# Reading the interface between a minibinder and a Rieske ferredoxin

The surface this binder covers is a patch of strands, loops and short helical stretches on a bacterial ferredoxin of the Rieske superfamily. It includes a tryptophan, a few smaller hydrophobic side chains, several lysines and some acidic residues. The binder is a 69-residue miniprotein.

Target sequence: MQFAAKLAEVPLWGKKLVTVNGEEVVLINDKGTITACENYCPHQGSPMLAGVVKDGAISCPRHGWHYDLANGACTDHPGYTLKTYRVEVVGDDIMIGTATESD

Starting binder sequence: SVLFPMGPVPDDASPAERAAFIAAVEAYAERNDVYAVSVRTGEPRRITRDQIAALVNSGEYQFEIRRRQ

Here is the predicted structure of the unmutated complex.
């Protein structure tokens, strides 16, 4: 687990872009739950930082494709997966681990 | 540059959650520019502190906190 950000830096329904081990990671405060995904949409590389989070999914800002934040699956177009990360909040610290799916 | 986006607030957010979100955006407006970004069109427009509560309550906008130039 690696330190990513302070909890106060990601307000309710906020997002924050951080770099951890050379990877750009978007931290998301989804209704009080902190989740994490890669910043670049697997479809055309649009920055997910600008995406809309709703109902446990993030949508790509360019074409509106939805990716489940628990497992990264694109519900609109099977075969596309958004990388997600394990998140633990320890005190005021957001810690992230490796990607949640097996390689 | 965009410091970070916030929202949109979901339709089922409690009044307390909605008020806390409004207060957070208003606090950031003290030292930053705030843009309302239409979730329907993606079109940003700079807004003032006075507009934040109404736009949050509409449910039509995400907000971008941007560093003042």
């Amino acid at each position: 687990m690696q330190f990513a950000a302070k909890l106060a830096e990601v307000p309710l329904w906020g997002k924050k872009l951080v770099t951890v081990n050379g990877e750009e990671v978007v931290l998301i405060n989804d209704k009080g739950t902190i989740t994490a995904c890669e910043n670049y949409c697997p479809h055309q590389g649009s920055p997910m930082l600008a995406g809309v989070v709703k109902d446990g999914a993030i949508s790509c800002p360019r074409h509106g494709w939805h990716y489940d934040l628990a497992n990264g699956a694109c519900t609109d177009h099977p075969g596309y997966t958004l990388k997600t990360y394990r998140v633990e909040v320890v005190g005021d610290d957001i810690m992230i681990g490796t990607a949640t799916e097996s390689d | 540059s965009v410091l970070f986006p916030m929202g949109p607030v979901p339709d089922d957010a409690s009044p307390a959650e909605r008020a806390a979100f409004i207060a957070a955006v208003e606090a950031y407006a003290e030292r930053n520019d705030v843009y309302a970004v239409s979730v329907r069109t993606g079109e940003p427009r700079r807004i003032t502190r006075d507009q934040i509560a109404a736009l949050v309550n509409s449910g039509e906008y995400q907000f971008e906190i941007r560093r003042r130039q």

All structures and binding effects described here come from computation, and none from an experiment. Each mutant is made from, and compared with, the best design so far, called the reference. Mutations always refer to the binder. The first reference is the starting design, which the model cannot place on the target with confidence.

## A13S

What happens when a binder loop alanine gains a hydroxyl group?

Prediction: The mutant ranks worse and is dropped. Neither it nor the reference has a dependable position on the target, so contacts cannot explain the difference.

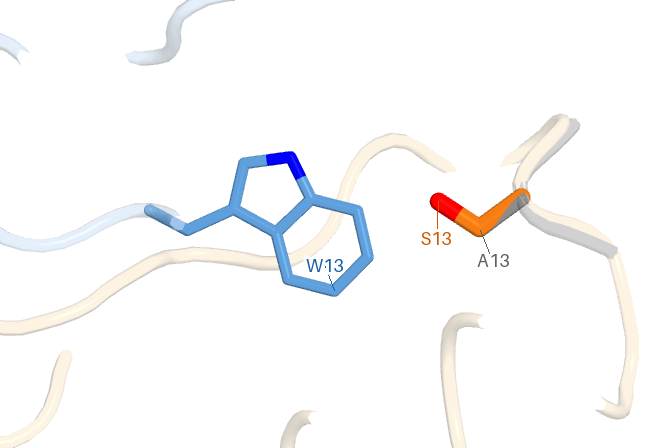
A13S near target W13, with the old binder laid onto the new pose, the old side chain in gray, the new one in orange and target residues in blue. Each close-up shows one of several predicted models, with close polar atoms joined by dashes; the text follows the consensus of the predictions, so the two can differ.

## A13L+E17P

How does leucine at that loop position fare alongside proline in the first helix?

Prediction: The pair is a poorer predicted binder and is set aside. Placement stays uncertain. Proline can disturb a helix, but the effects of the two mutations cannot be separated.

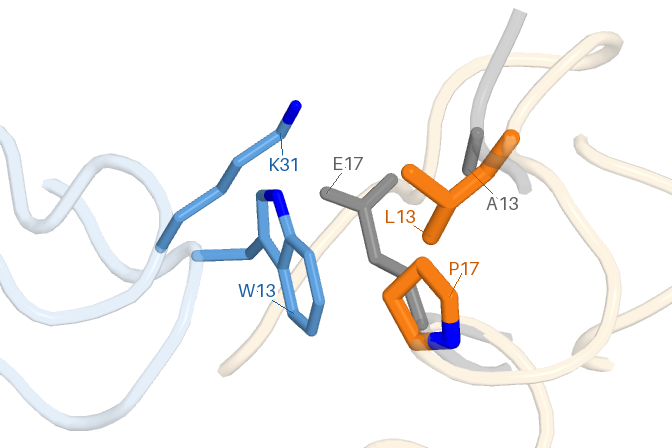
A13L+E17P near target W13 and K31, with the old binder laid onto the new pose.

## P10E

What follows from exchanging a rigid loop proline for a flexible, negatively charged glutamate?

Prediction: Predicted affinity hardly moves, and the reference stays. The binding arrangement is still unresolved, leaving no contacts to interpret.

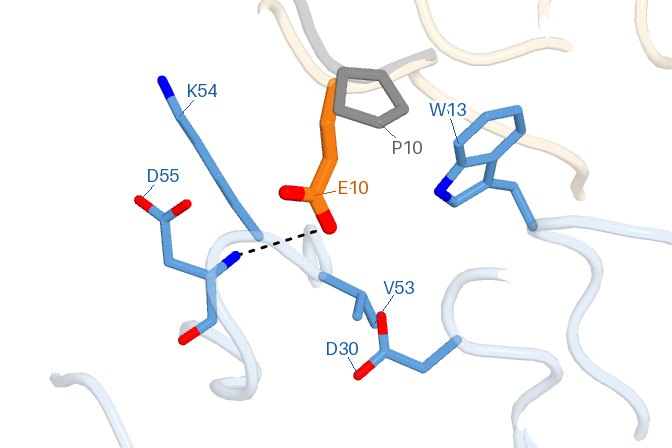
P10E with target W13, D30, K54 and D55.

## Y28K

What does lysine do in place of a tyrosine in the first helix?

Prediction: The mutant ranks about level with the reference and is not kept. Trading an aromatic ring for a positive charge leaves the binder's position as uncertain as before.

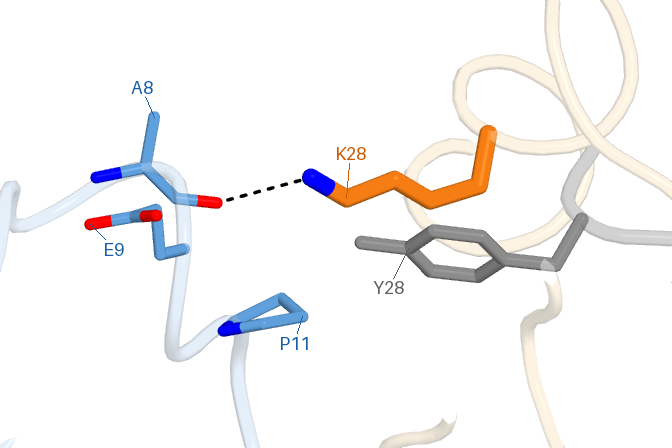
Y28K with target A8, E9 and P11.

## P5I+V9P

What if the first strand loses a proline while the following loop gains one?

Prediction: Predicted affinity rises sharply, and this mutant becomes the reference. The binder now has a defined position. Its I5 makes a backbone-to-backbone hydrogen bond with target K15 and rests against target L49 and A50, while its P9 lies against target W13.

Proline lacks the backbone NH that strands use for pairing, so isoleucine plausibly frees this strand to pair with the target. The new proline may also stiffen the loop. Since the mutations arrive together, neither can take the credit alone.

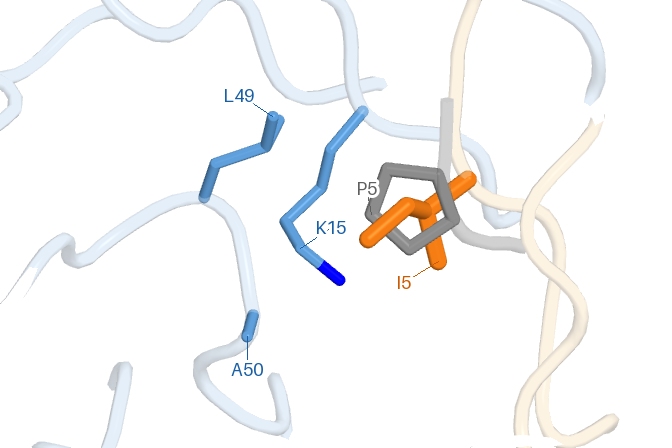
P5I with target K15, L49 and A50.

## P10E on the P5I+V9P background

How does glutamate at loop position 10 fare in this setting?

Prediction: The mutant is predicted to bind better, and P10E is carried forward. The proline lay against target W13 and K31. The glutamate forms a salt bridge with K31 and touches target K54.

That pairing seems to outweigh the nearby negative charges of target D30 and D55. It also comes with losses: binder P9 and A13 leave target W13, and binder D12 gives up its salt bridge to K31. A mutation that is neutral in one background can help in another, here perhaps because the loop now has a defined place.

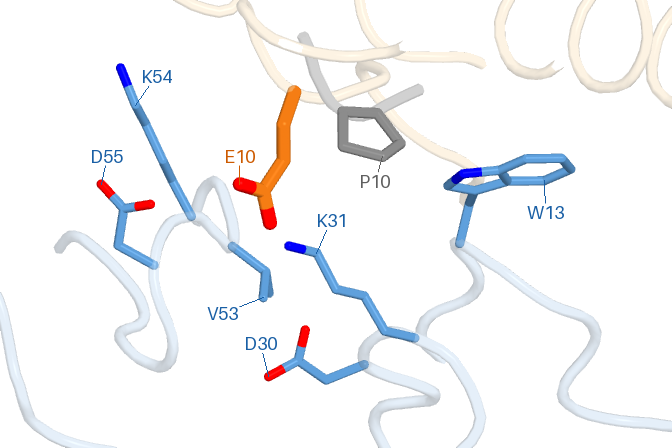
P10E with target W13, D30, K31, K54 and D55.

## Q62E

What is the effect of turning an amide in the fourth strand into an acid?

Prediction: The mutant ranks far worse and is discarded. In the reference, binder Q62 hydrogen-bonds to target K15 and to the backbone of target A50. With glutamate, the model loses confidence in the whole placement.

An acid beside a lysine looks attractive, but glutamine can both donate and accept hydrogen bonds, whereas charged glutamate only accepts. The A50 backbone probably needs the donor.

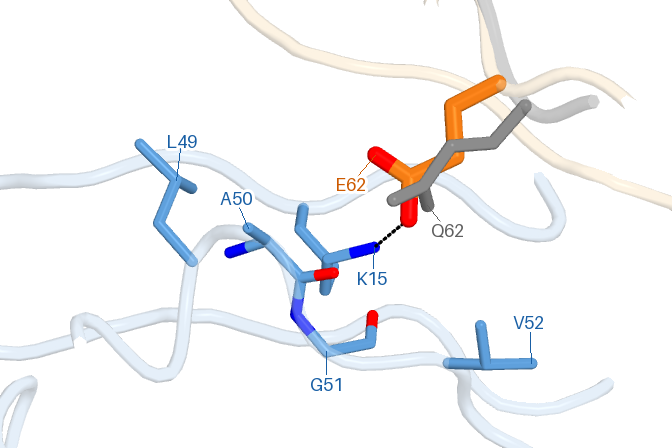
Q62E with target K15, L49, A50, G51 and V52.

## I5F

How does an aromatic ring compare with isoleucine in the first strand?

Prediction: Predicted affinity falls, so isoleucine stays. Phenylalanine preserves the backbone bond to target K15 and the contact with target L49, and it also leans on K15. The contacts show no obvious defect, though the rigid ring may fit the space less well.

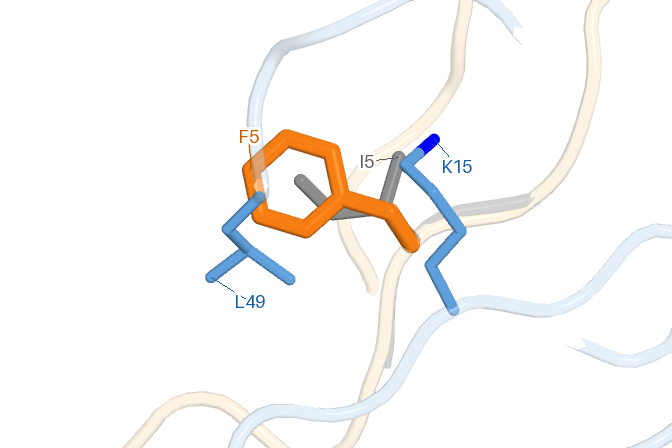
I5F with target K15 and L49.

## F4H

What comes of a smaller, more polar ring at position 4 of the same strand?

Prediction: Predicted binding is essentially unchanged, and the reference stands. Phenylalanine sits against target P11 and K16. Histidine loses P11 but stays against K16 and hydrogen-bonds to it.

Elsewhere, binder L3 loses its backbone bond to K16, while binder I5, P9 and E10 pick up contacts with target A50, W13 and the D55 backbone, respectively. Gains and losses appear to cancel.

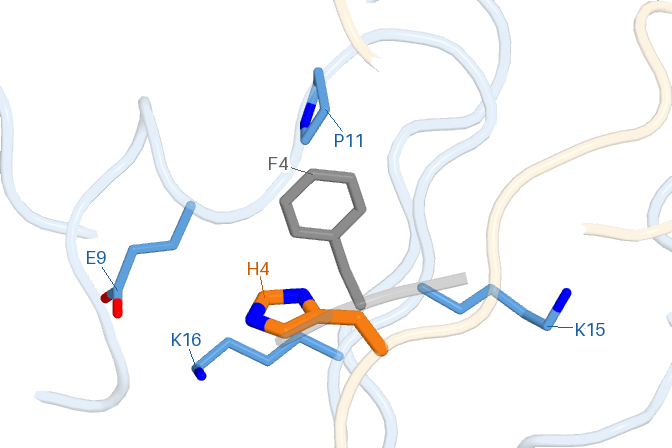
F4H with target E9, P11, K15 and K16.

## G7L+A20R

What happens with larger side chains at a loop glycine and a first-helix alanine?

Prediction: This is a much poorer predicted binder, and neither mutation is kept. In the reference, binder G7 makes a backbone-to-backbone hydrogen bond with target W13, which binder A20 only grazes. The mutant can no longer be placed reliably.

Leucine may block the close approach that glycine allows, or arginine may crowd the tryptophan. The pair does not reveal which.

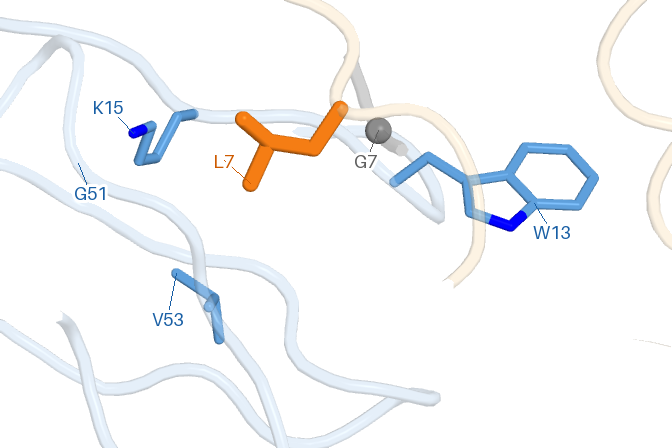
G7L with target W13, K15, G51 and V53.

## L3F

How does phenylalanine perform in place of leucine early in the first strand?

Prediction: It ranks worse, and leucine is retained. Both residues hydrogen-bond to target K16 through their backbone. The ring adds no contact, and the interface offers no clear reason for the decline.

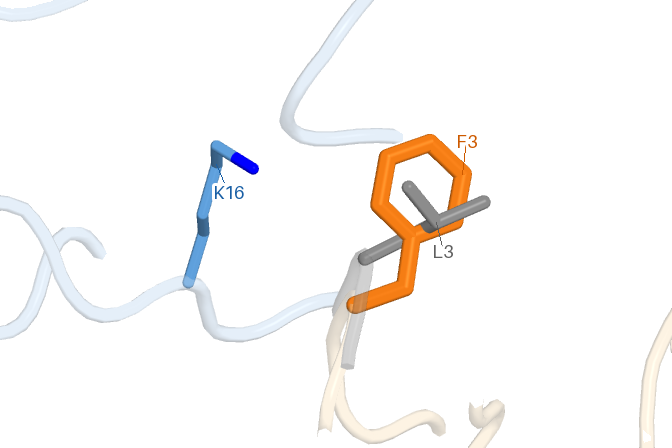
L3F with target K16.

## E10D

What if the acid at loop position 10 is one carbon shorter?

Prediction: The mutant is predicted to bind worse, so glutamate remains. Aspartate keeps the salt bridge to target K31 and lies against that lysine, still close to the like charge of target D30. It no longer reaches target K54 or approaches D55. Since the charge is the same, reach and geometry probably make the difference.

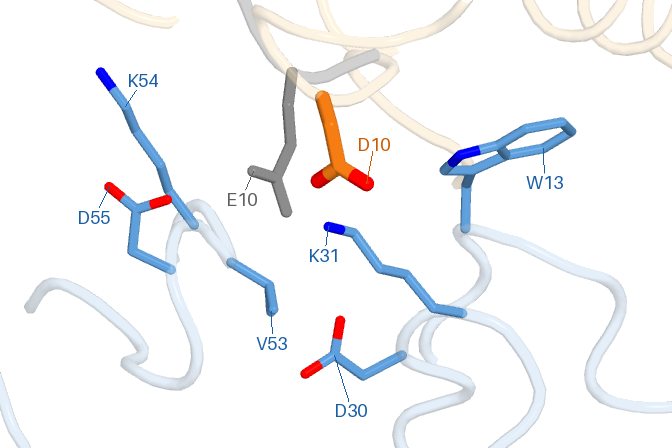
E10D with target D30, K31, K54 and D55.

## I5M

How does unbranched, flexible methionine compare with isoleucine at strand position 5?

Prediction: The two rank about equally, and the reference is unchanged. The backbone bond to target K15 persists, while side-chain packing shifts from target L49 to K15. Together with I5F, this suggests that a non-aromatic hydrophobic side chain has some freedom here.

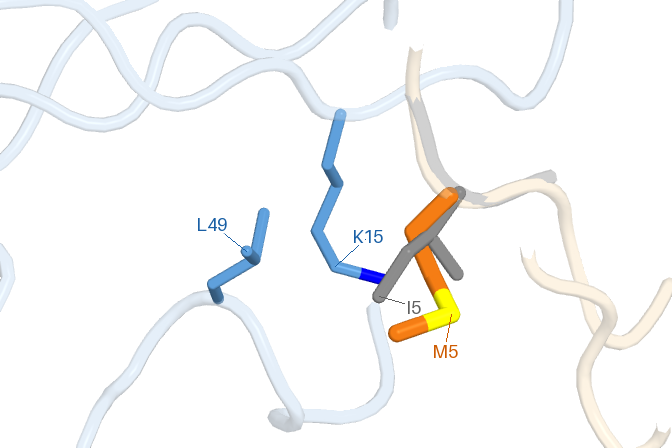
I5M with target K15 and L49.

## I5M+D11N

What happens when that methionine is combined with removing a negative charge from the loop?

Prediction: Predicted affinity falls, and the pair is dropped. Binder M5 keeps the backbone bond to target K15 and touches both K15 and L49. The salt bridge from binder D11 to target K54 dwindles to a glancing contact with asparagine, and binder F4 slips off target K16. Because I5M alone is neutral, D11N and its lost charge are the likelier cause.

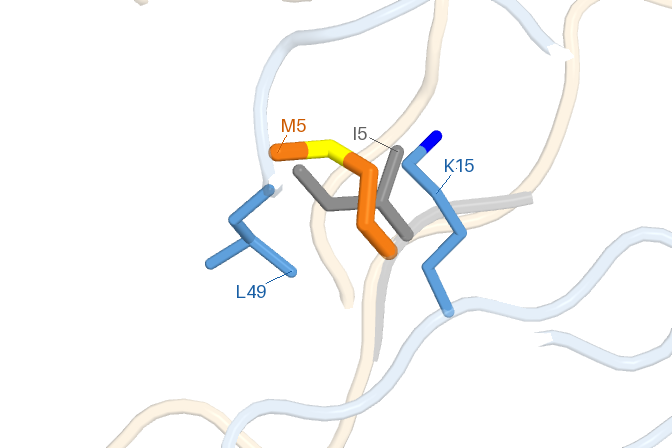
I5M with target K15 and L49.

## F21N

What does a small polar residue do in place of a first-helix phenylalanine?

Prediction: The mutant ranks far worse and is not adopted. Asparagine still touches target W13, but it cannot offer the broad nonpolar face of phenylalanine, which may also support the binder's own fold.

Binder P8 loses target V52. New contacts from binder M6 to target P11, from P9 to W13 and from E10 to the D55 backbone evidently do not compensate.

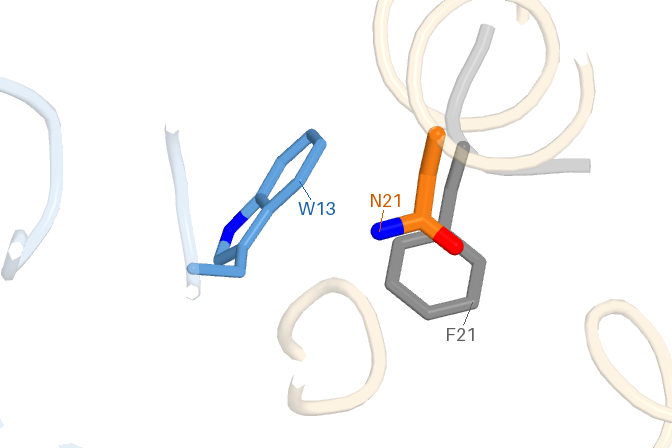
F21N with target W13.

## F4L

How does leucine compare with phenylalanine at strand position 4?

Prediction: Predicted affinity rises steeply, making this mutant the reference. Leucine lies against the same target residues, P11 and K16. Farther along, binder P9 returns to target W13, binder E10 hydrogen-bonds to the backbone of target D55, and binder D12 recovers its salt bridge with target K31.

The P9 and E10 gains also appear with F4H and F21N, so they cannot be the whole explanation. Leucine may seat the strand better than either ring while keeping the nonpolar contact with P11 that histidine loses.

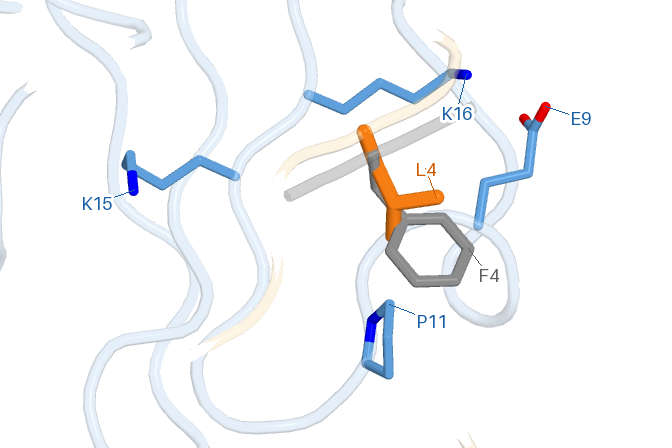
F4L with target E9, P11, K15 and K16.

## E10I

What follows from a hydrophobic side chain at loop position 10?

Prediction: The mutant is a poorer predicted binder, and glutamate stays. Isoleucine rests against target W13 and K31 and removes the like-charge pairing with target D30 and D55. However, it forfeits the K31 salt bridge, the K54 contact and the bond to the D55 backbone.

Binder D12 also loses its bridge to K31, and binder E17 leaves W13. The polar network seems to be worth more than the added nonpolar packing.

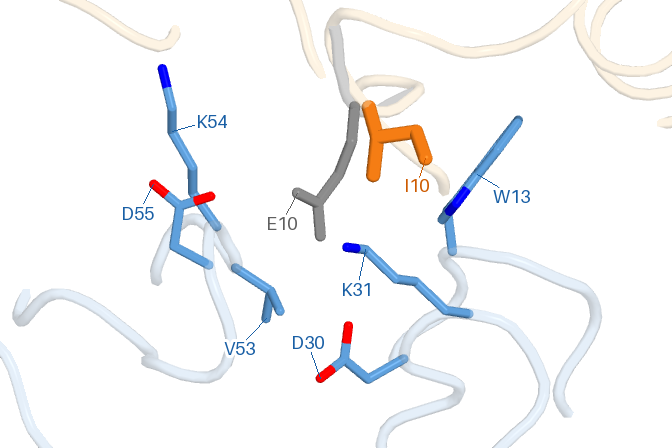
E10I with target W13, D30, K31, K54 and D55.

## P8W+F21M

What results from tryptophan in the loop together with methionine in the first helix?

Prediction: The pair is predicted to bind far worse and is not carried forward. Binder P8 sits against target V52, whereas the tryptophan finds no lasting partner on the target. Methionine touches target W13, as phenylalanine does.

Binder M6 gains target P11, and binder R67 moves away from the like charge of target K16, yet neither rescues the mutant. Losing the proline, the aromatic ring or both could be responsible.

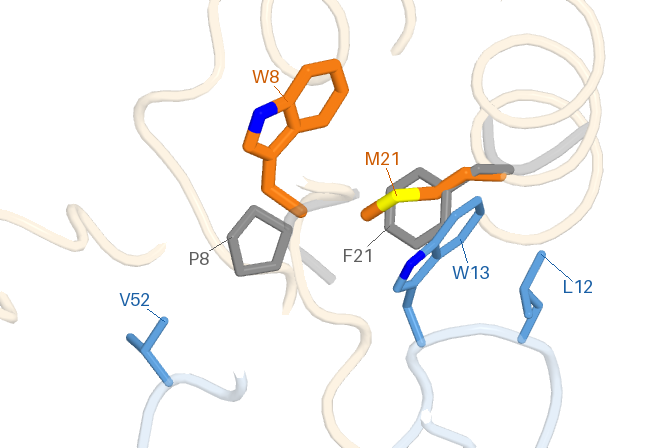
P8W+F21M with target L12, W13 and V52.

## The best design

The best design overall carries F4L+P5I+V9P+P10E. It ranks far better than the start, and its interface is modelled with confidence.

Final binder sequence: SVLLIMGPPEDDASPAERAAFIAAVEAYAERNDVYAVSVRTGEPRRITRDQIAALVNSGEYQFEIRRRQ

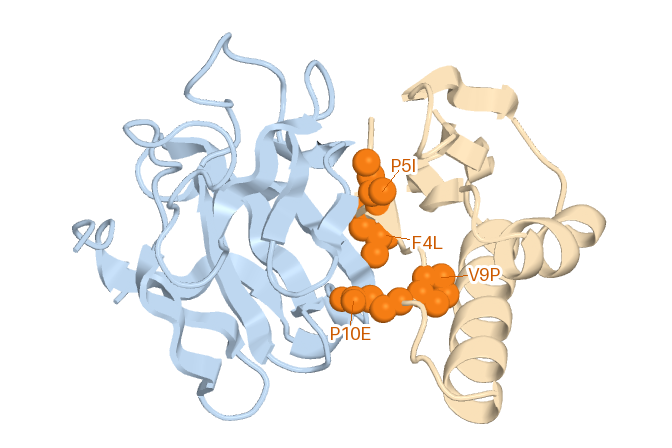
The final complex, with the target in pale blue, the binder in pale orange and side chains that differ from the start as orange spheres.

## What this target wants from a binder

The predictions favor a binder whose backbone pairs with the target strand: binder L3 bonds to target K16, I5 to K15 and G7 to W13. Along this stretch they prefer aliphatic side chains, with leucine at 3, leucine at 4 against target P11 and K16, and isoleucine or methionine at 5. Phenylalanine ranks worse at each of these positions, and proline at 5 is probably best avoided.

Target W13 is the hub of the modelled packing, surrounded by binder P9, A13, E17 and F21. The predictions favor the aromatic ring at 21 over a small polar residue. Keeping G7, A20 and P8, which joins binder V39 against target V52, is prudent, although these are tested only in paired mutations.

Target K31 and K54 are best met by an acidic binder loop, with E10 and D12 pairing with K31 and D11 with K54. Position 10 does better with glutamate than with proline, aspartate or isoleucine. Negative charge is not favored beside every lysine, however. At binder position 62, between target K15 and the A50 backbone, the predictions strongly prefer glutamine to glutamate.